Side-chain changes in a minibinder against a glycosyl transferase domain

The site posed a mixed chemical problem: aromatic and aliphatic side chains that could be buried lay among acidic and basic ones that needed water or a polar partner. It belonged to a glycosyl transferase family 1 domain-containing protein from the Microgenomates group, and the binder was a three-helix protein of 66 residues. All structures and binding outcomes here were computed, and none was measured.

Target sequence: MAQHSKIIIGTQAKAIFIGRLDEDTGIAAYRRLAKLRHIKLVEYTNTPDAAKFLPLFDYAFVSRYLTILEALKAGIAVFAHYNNPIKYDYLTLTPFVKYIHIFSDPLTVNLKIDPGEISQGQKWARTQTWSKLAKVYERLWQK

Starting binder: MSLNEKIRKLVREILKLAAKIGDEIREAYEFIDYVMDYAEYDEGVSPEDLLRALLAFKRSLKRRRR

Modelled complex:
């Protein structure tokens, strides 16, 4: 039996960003978080189907309502940046606020996430899609 | 109240109203994303322009309520 342990090539944690670089999407804060925590950040800009890549990542660094909802459906941890009071209200008034991790200063972020929280957020997000579809279907048949 | 405070208050009112209506919450968040992006992207958009757009959207939501 060989005594050598295999060299374990460490799998760096990976985060996905989806958004526009020419707007306040938080990209500077997300890049700083990734650098501070040695996370590989993959950035998708102007990429209409980027949400299909969400399941390949450990974290979603995303700030927009529909993008966050897709990340929750994919069952990954969501970190959403704010840098002003309006974005803070935007994020805190979402129906999924208890399933996401909002932050302003990257130094304050705790990447240690309860798997139960992820599962509950995913379950909740999936019922939102079905509920809305069911309402549309009911209107079409009852009118 | 400053223009920035008025804008923040109006955004909160829009999102709370859309949540009450239910079906409009997605549209309200998309609208807020659009106008805030447009204001930052197009340097010619003033805080007064943003306030007028937000007021018009809020009135649109009120017309749909019930």
């Amino acid at each position: 039996m060989a005594q050598h342990s295999k060299i374990i090539i460490g799998t760096q944690a990976k985060a996905i960003f989806i958004g526009r670089l020419d707007e306040d999407t938080g990209i500077a804060a997300y890049r700083r978080l990734a650098k501070l925590r040695h996370i590989k950040l993959v950035e998708y800009t102007n990429t209409p189907d980027a949400a299909k890549f969400l399941p390949l990542f450990d974290y979603a660094f995303v700030s927009r309502y529909l993008t966050i909802l897709e990340a929750l459906k994919a069952g990954i941890a969501v970190f959403a940046h704010y840098n002003n009071p309006i974005k803070y209200d935007y994020l805190t008034l979402t129906p999924f606020v208890k399933y996401i991790h909002i932050f302003s200063d990257p130094l304050t972020v705790n990447l240690k996430i309860d798997p139960g929280e992820i599962s509950q957020g995913q379950k909740w997000a999936r019922t939102q899609t079905w509920s809305k579809l069911a309402k549309v279907y009911e209107r079409l048949w009852q009118k | 109240m400053s223009l920035n405070e008025k804008i923040r208050k109006l955004v909160r009112e829009i999102l709370k109203l859309a949540a009450k209506i239910g079906d409009e919450i997605r549209e309200a968040y998309e609208f807020i994303d659009y106008v805030m992006d447009y204001a930052e992207y197009d340097e010619g958009v003033s805080p007064e322009d943003l306030l007028r757009a937000l007021l018009a959207f809020k009135r649109s939501l009120k017309r749909r309520r019930r």

Each design was made from the current lead, initially the starting binder, and compared with it. All changes were in the binder.

Design 1. R to V at position 8 and Y to E at position 29 left a far weaker predicted binder. In helix 1, R8 had lain against target P85 and I86 and formed a salt bridge with D89. In helix 2, Y29 had packed against target Y65, Y90 and T94 and hydrogen-bonded to the backbone of Y90, L93 and T94. No reliable pose emerged, and either loss could have been responsible.

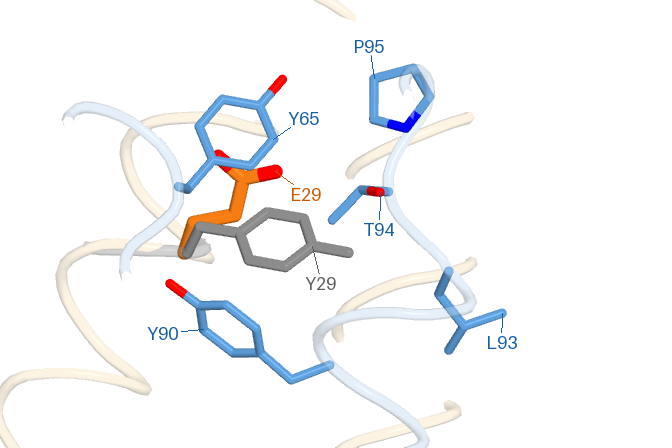
Y to E at position 29 is overlaid on the earlier pose near target Y65, Y90, L93 and T94, with the old side chain gray, the new one orange and target residues blue. In every panel, a dashed line is a polar contact in that particular model; the discussion ignores those that don't recur across predictions.

Design 2. The predicted effect of I to V at position 25 and Y to T at position 29 was strongly negative. I25 had rested on target P95, next to the residues holding binder Y29. Both replacements were smaller and plausibly left this patch underfilled, but the model could not place the binder with confidence.

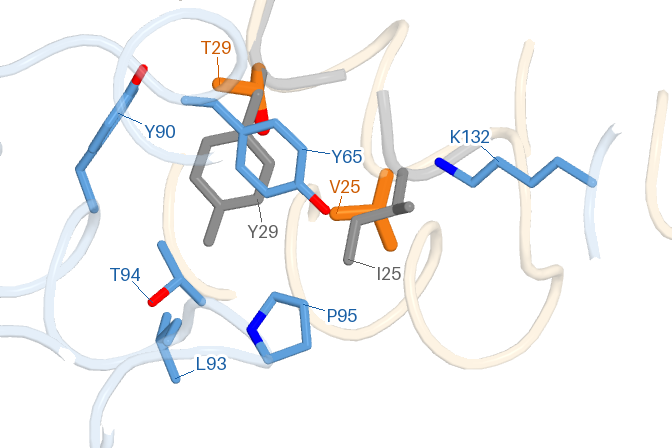
Y to T at position 29 and I to V at position 25 are overlaid on the earlier pose near target Y65, Y90, T94 and P95.

Design 3. For D to L at position 23 and Y to N at position 29, the model expected binding to fall sharply. Leucine could not keep the salt bridge from loop residue D23 to target R139, and asparagine lacked tyrosine's ring and reach. No dependable pose was available to show new contacts.

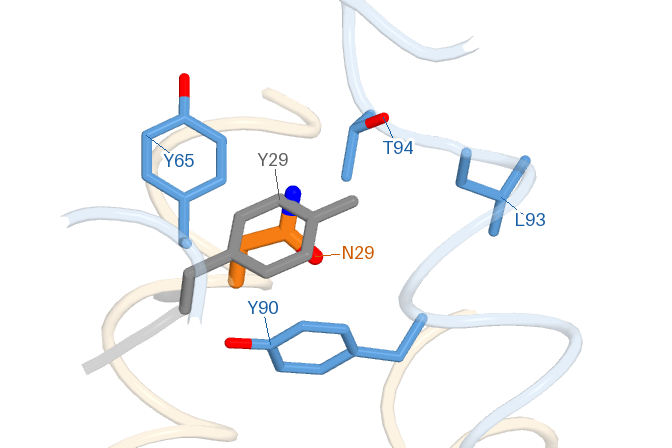
Y to N at position 29 is overlaid on the earlier pose near target Y65, Y90, L93 and T94.

Design 4. D to N at position 23 and R to Y at position 26, compared with the current lead, produced tighter predicted binding. In helix 2, R26 had touched only target L66, whereas Y26, in a shifted pose, met Y65, L66, W130 and K132. N23 gave up the salt bridge and found no lasting partner. The ring's broader packing probably supplied the gain, although neither change was tested alone. Both were carried forward.

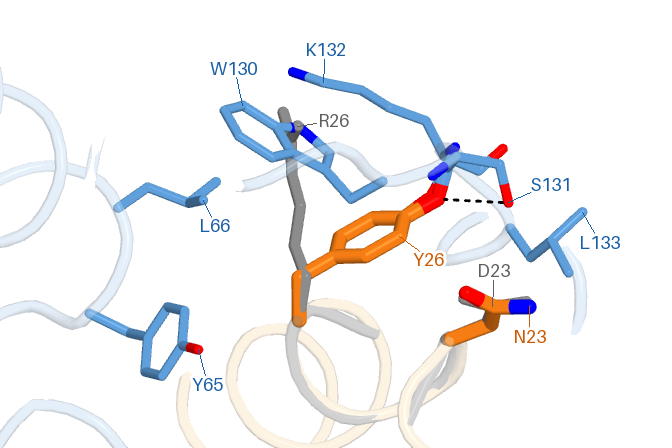
R to Y at position 26 and D to N at position 23 are shown in the new pose with target Y65, L66, W130 and K132.

Design 5. F to M at position 31 and D to S at position 49 left an about equally good binder in the model. These positions, in helices 2 and 3, had no steady target contact before or after. Binder E30 lost its contact with target L66 at no evident cost. The current lead was kept.

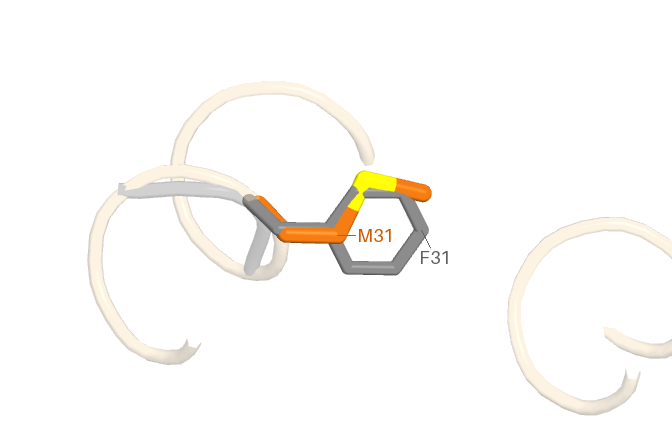
F to M at position 31 is shown with no target residue near enough to draw.

Design 6. The computed effect of Y to P at position 26 and Y to F at position 29 was strongly negative. Proline removed the ring beside target Y65 and L66 and may have distorted helix 2, while phenylalanine lacked the hydroxyl that had bonded to the target backbone. The binder's placement became uncertain.

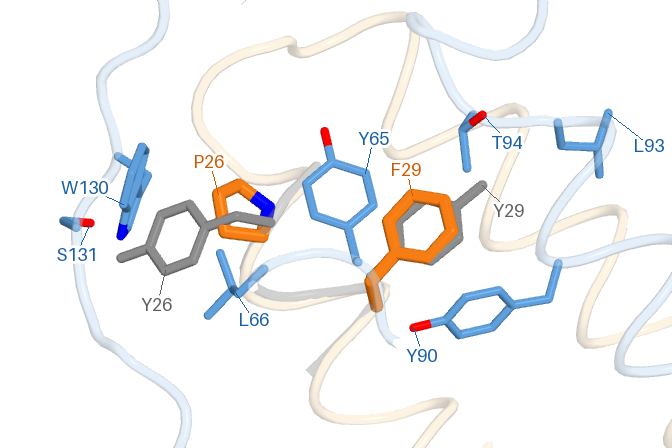
Y to F at position 29 and Y to P at position 26 are overlaid on the earlier pose near target Y65, L66, Y90 and W130.

Design 7. For Y to E at position 26 and D to E at position 33, the model expected binding to fall. E26 still touched target Y65 and L66 but exchanged W130 and K132 for V136. D33 had formed a salt bridge with target R64 and a hydrogen bond with Y90. The longer E33 still touched R64, but paired with target K87 and approached the like charge of target E23. Repulsion, the missing hydrogen bond and the lost ring could each have contributed.

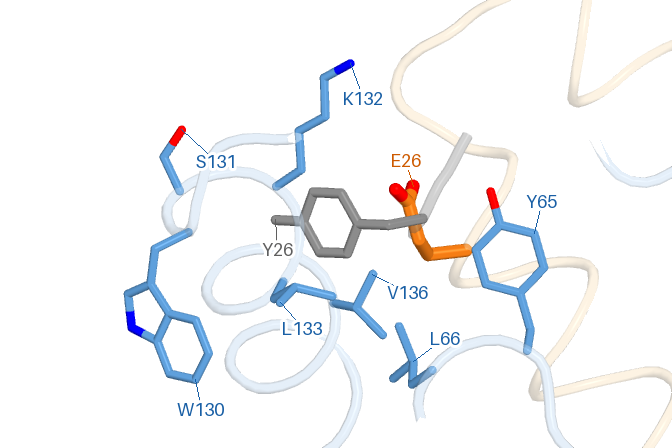
Y to E at position 26 is shown with target Y65, L66, W130, K132 and V136.

Design 8. F to W at position 31 and A to W at position 56 produced looser predicted binding than the current lead. W31 gained a contact with target L140, while position 56 in helix 3 stayed off the interface. The contacts did not explain the decline, though two bulky rings may have strained the binder's own packing.

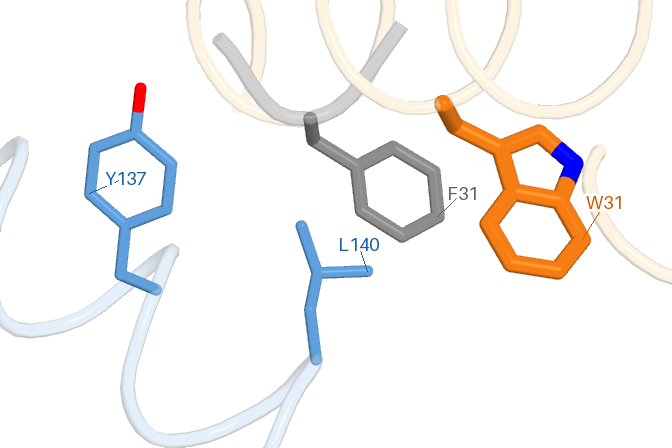
F to W at position 31 is shown with target Y137 and L140.

Design 9. Y to L at position 26 and Y to K at position 29 left a much weaker modelled binder. Both rings that had met target Y65 were gone, and no trustworthy pose remained. Lysine's charge was probably costly to bury beside target Y90 and T94.

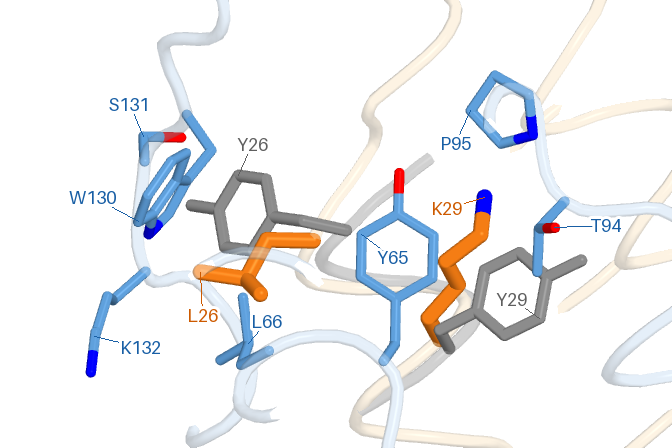
Y to L at position 26 and Y to K at position 29 are overlaid on the earlier pose near target Y65, L66, T94 and W130.

Design 10. The predicted effect of E to N at position 27 and R to E at position 64 was roughly neutral. E27 had only grazed target L133, and N27 merely brushed K132 and L133. Binder position 64, in helix 3, held no target contact with either charge. Neither change was kept.

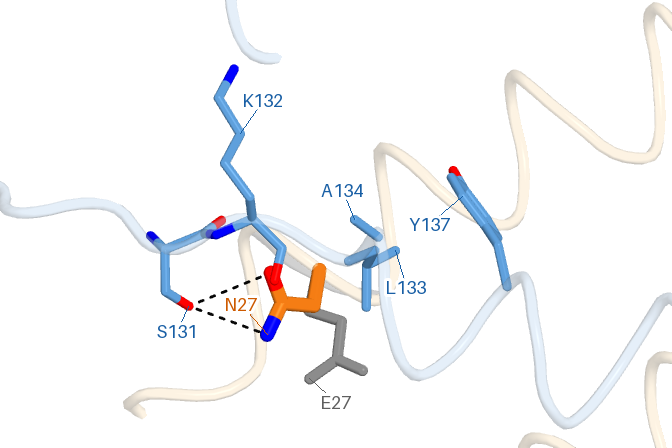
E to N at position 27 is shown with target K132 and L133.

Design 11. For A to V at position 53 and F to M at position 57, the model expected binding to drop steeply. Neither helix 3 position engaged the target before or after, so the contacts offered no explanation. The changes may have disturbed the core supporting the binding helices.

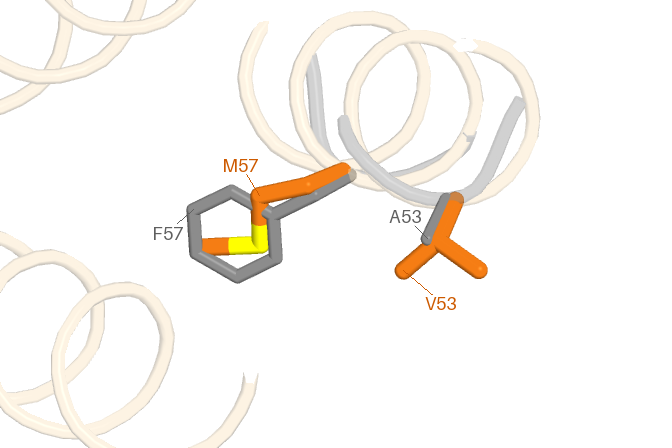
F to M at position 57 and A to V at position 53 are shown with no target residue in range.

Design 12. Y to F at position 29 and Y to N at position 38 produced far looser computed binding than the current lead. F29 sat against target Y65, Y90, L93 and T94 but made no hydrogen bonds to their backbone. Position 38 had no steady target contact in either form. This pointed to the Y29 hydroxyl, although N38 could also have destabilized helix 2.

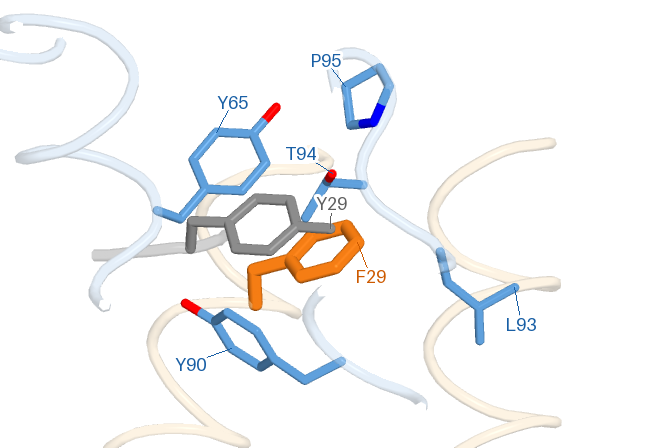
Y to F at position 29 is shown with target Y65, Y90, L93 and T94.

Design 13. N to Y at position 4 and Y to Q at position 41 left a stronger predicted binder. Where N4 had made no lasting contact, Y4 covered target P85 and I86, extending the nonpolar footprint of helix 1. Y41 had lain against target D22 and E23 and bonded to the E23 backbone, whereas Q41 hydrogen-bonded to D22. Either the added burial or the amide's match to an acidic loop could have helped. Both changes entered the current lead.

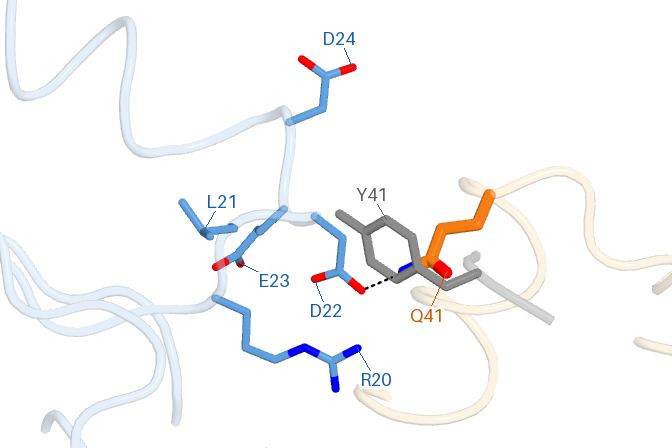
Y to Q at position 41 is shown with target R20, D22, E23 and D24.

Design 14. The modelled effect of Y to F at position 29 and D to E at position 33 was strongly negative. F29 again kept the packing without the backbone hydrogen bonds. E33 left target R64 and Y90 for a salt bridge with K87, close to the negative E23. Even these conservative changes seemed to break a precise polar arrangement around target Y90.

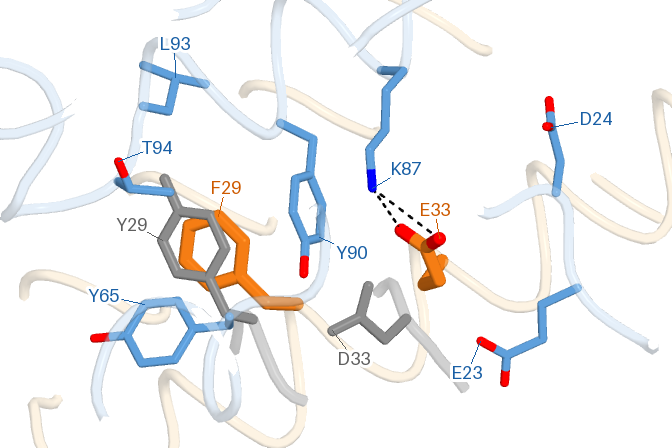
Y to F at position 29 and D to E at position 33 are shown with target E23, Y65, K87 and Y90.

Design 15. For R to Y at position 12 and L to F at position 15, the model expected a large fall in binding. Y12 still touched target L93 but lost arginine's salt bridge to D89, while F15 kept L93 and added Y90. The pose moved, separating binder Y4, V11 and I25 from target P85, I86 and P95, respectively. A new salt bridge from binder E40 to target R64 apparently could not compensate.

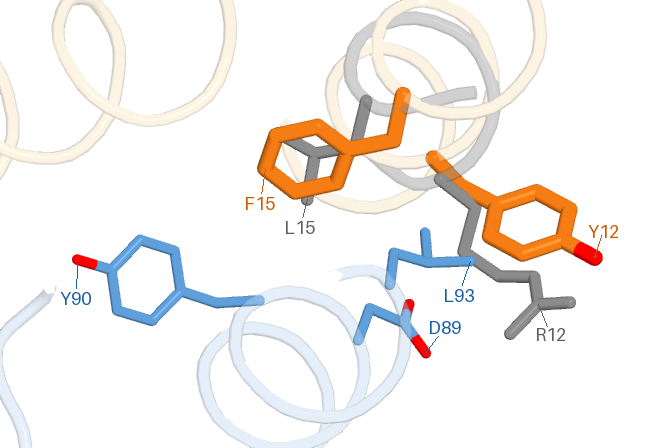
L to F at position 15 and R to Y at position 12 are shown with target D89, Y90 and L93.

Design 16. Y to R at position 26 and Y to Q at position 29 produced much looser predicted binding than the current lead. The two rings had together covered target Y65, L66, Y90, T94 and K132, and without them the model found no convincing pose. Since the starting binder had docked with R26, the loss of Y29 was the likelier main cause.

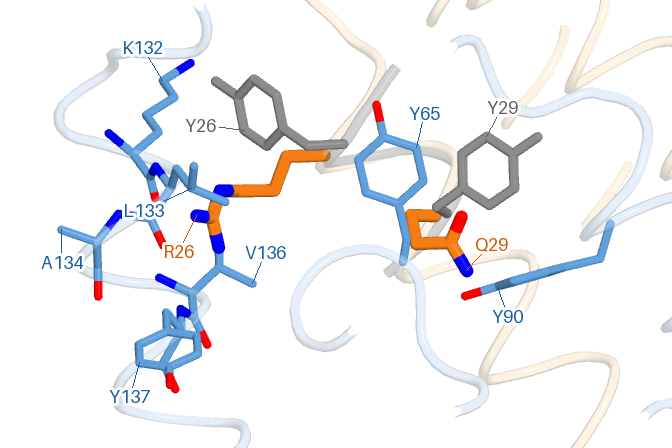
Y to Q at position 29 and Y to R at position 26 are overlaid on the earlier pose near target Y65, Y90 and K132.

The best binder was design 13, which carried N to Y at position 4, D to N at position 23, R to Y at position 26 and Y to Q at position 41. Its predicted binding was far better than that of the starting binder, and its interface was modelled with confidence.

Final binder: MSLYEKIRKLVREILKLAAKIGNEIYEAYEFIDYVMDYAEQDEGVSPEDLLRALLAFKRSLKRRRR

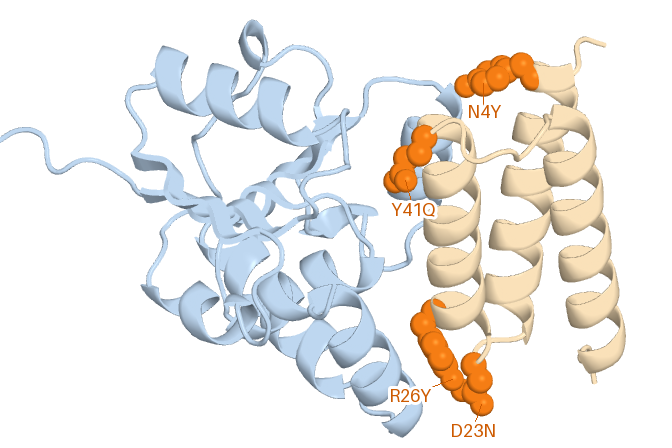
The whole final complex is shown with the target pale blue, the binder pale orange and the side chains that differ from the start as orange spheres.

The predictions favored a binder centered on tyrosine at position 29, with its ring against target Y65, Y90 and T94 and its hydroxyl reaching the target backbone. Every design that replaced it fared far worse, even with phenylalanine, although each carried a second change. Along helix 2, they favored tyrosine at 26 against target Y65, L66 and K132, and a short aspartate at 33 for target R64 and Y90. The best design also set binder I25 on target P95, paired binder D37 with target R20 and R64, and offered the amide of Q41 to target D22.

On helix 1, the favored arrangement put binder Y4, V11 and L15 on the nonpolar surface of target P85, I86 and L93, with arginines at 8 and 12 pairing with target D89. The loop salt bridge at position 23 was dispensable, and the changes tried at binder positions 27, 49 and 64 were tolerated. The predictions argued against removing the Y29 hydroxyl, lengthening the acid at 33, placing rings at both 12 and 15 or tryptophans at both 31 and 56, and assuming that nonpolar residues away from the interface, such as binder A53 and F57, were free to change.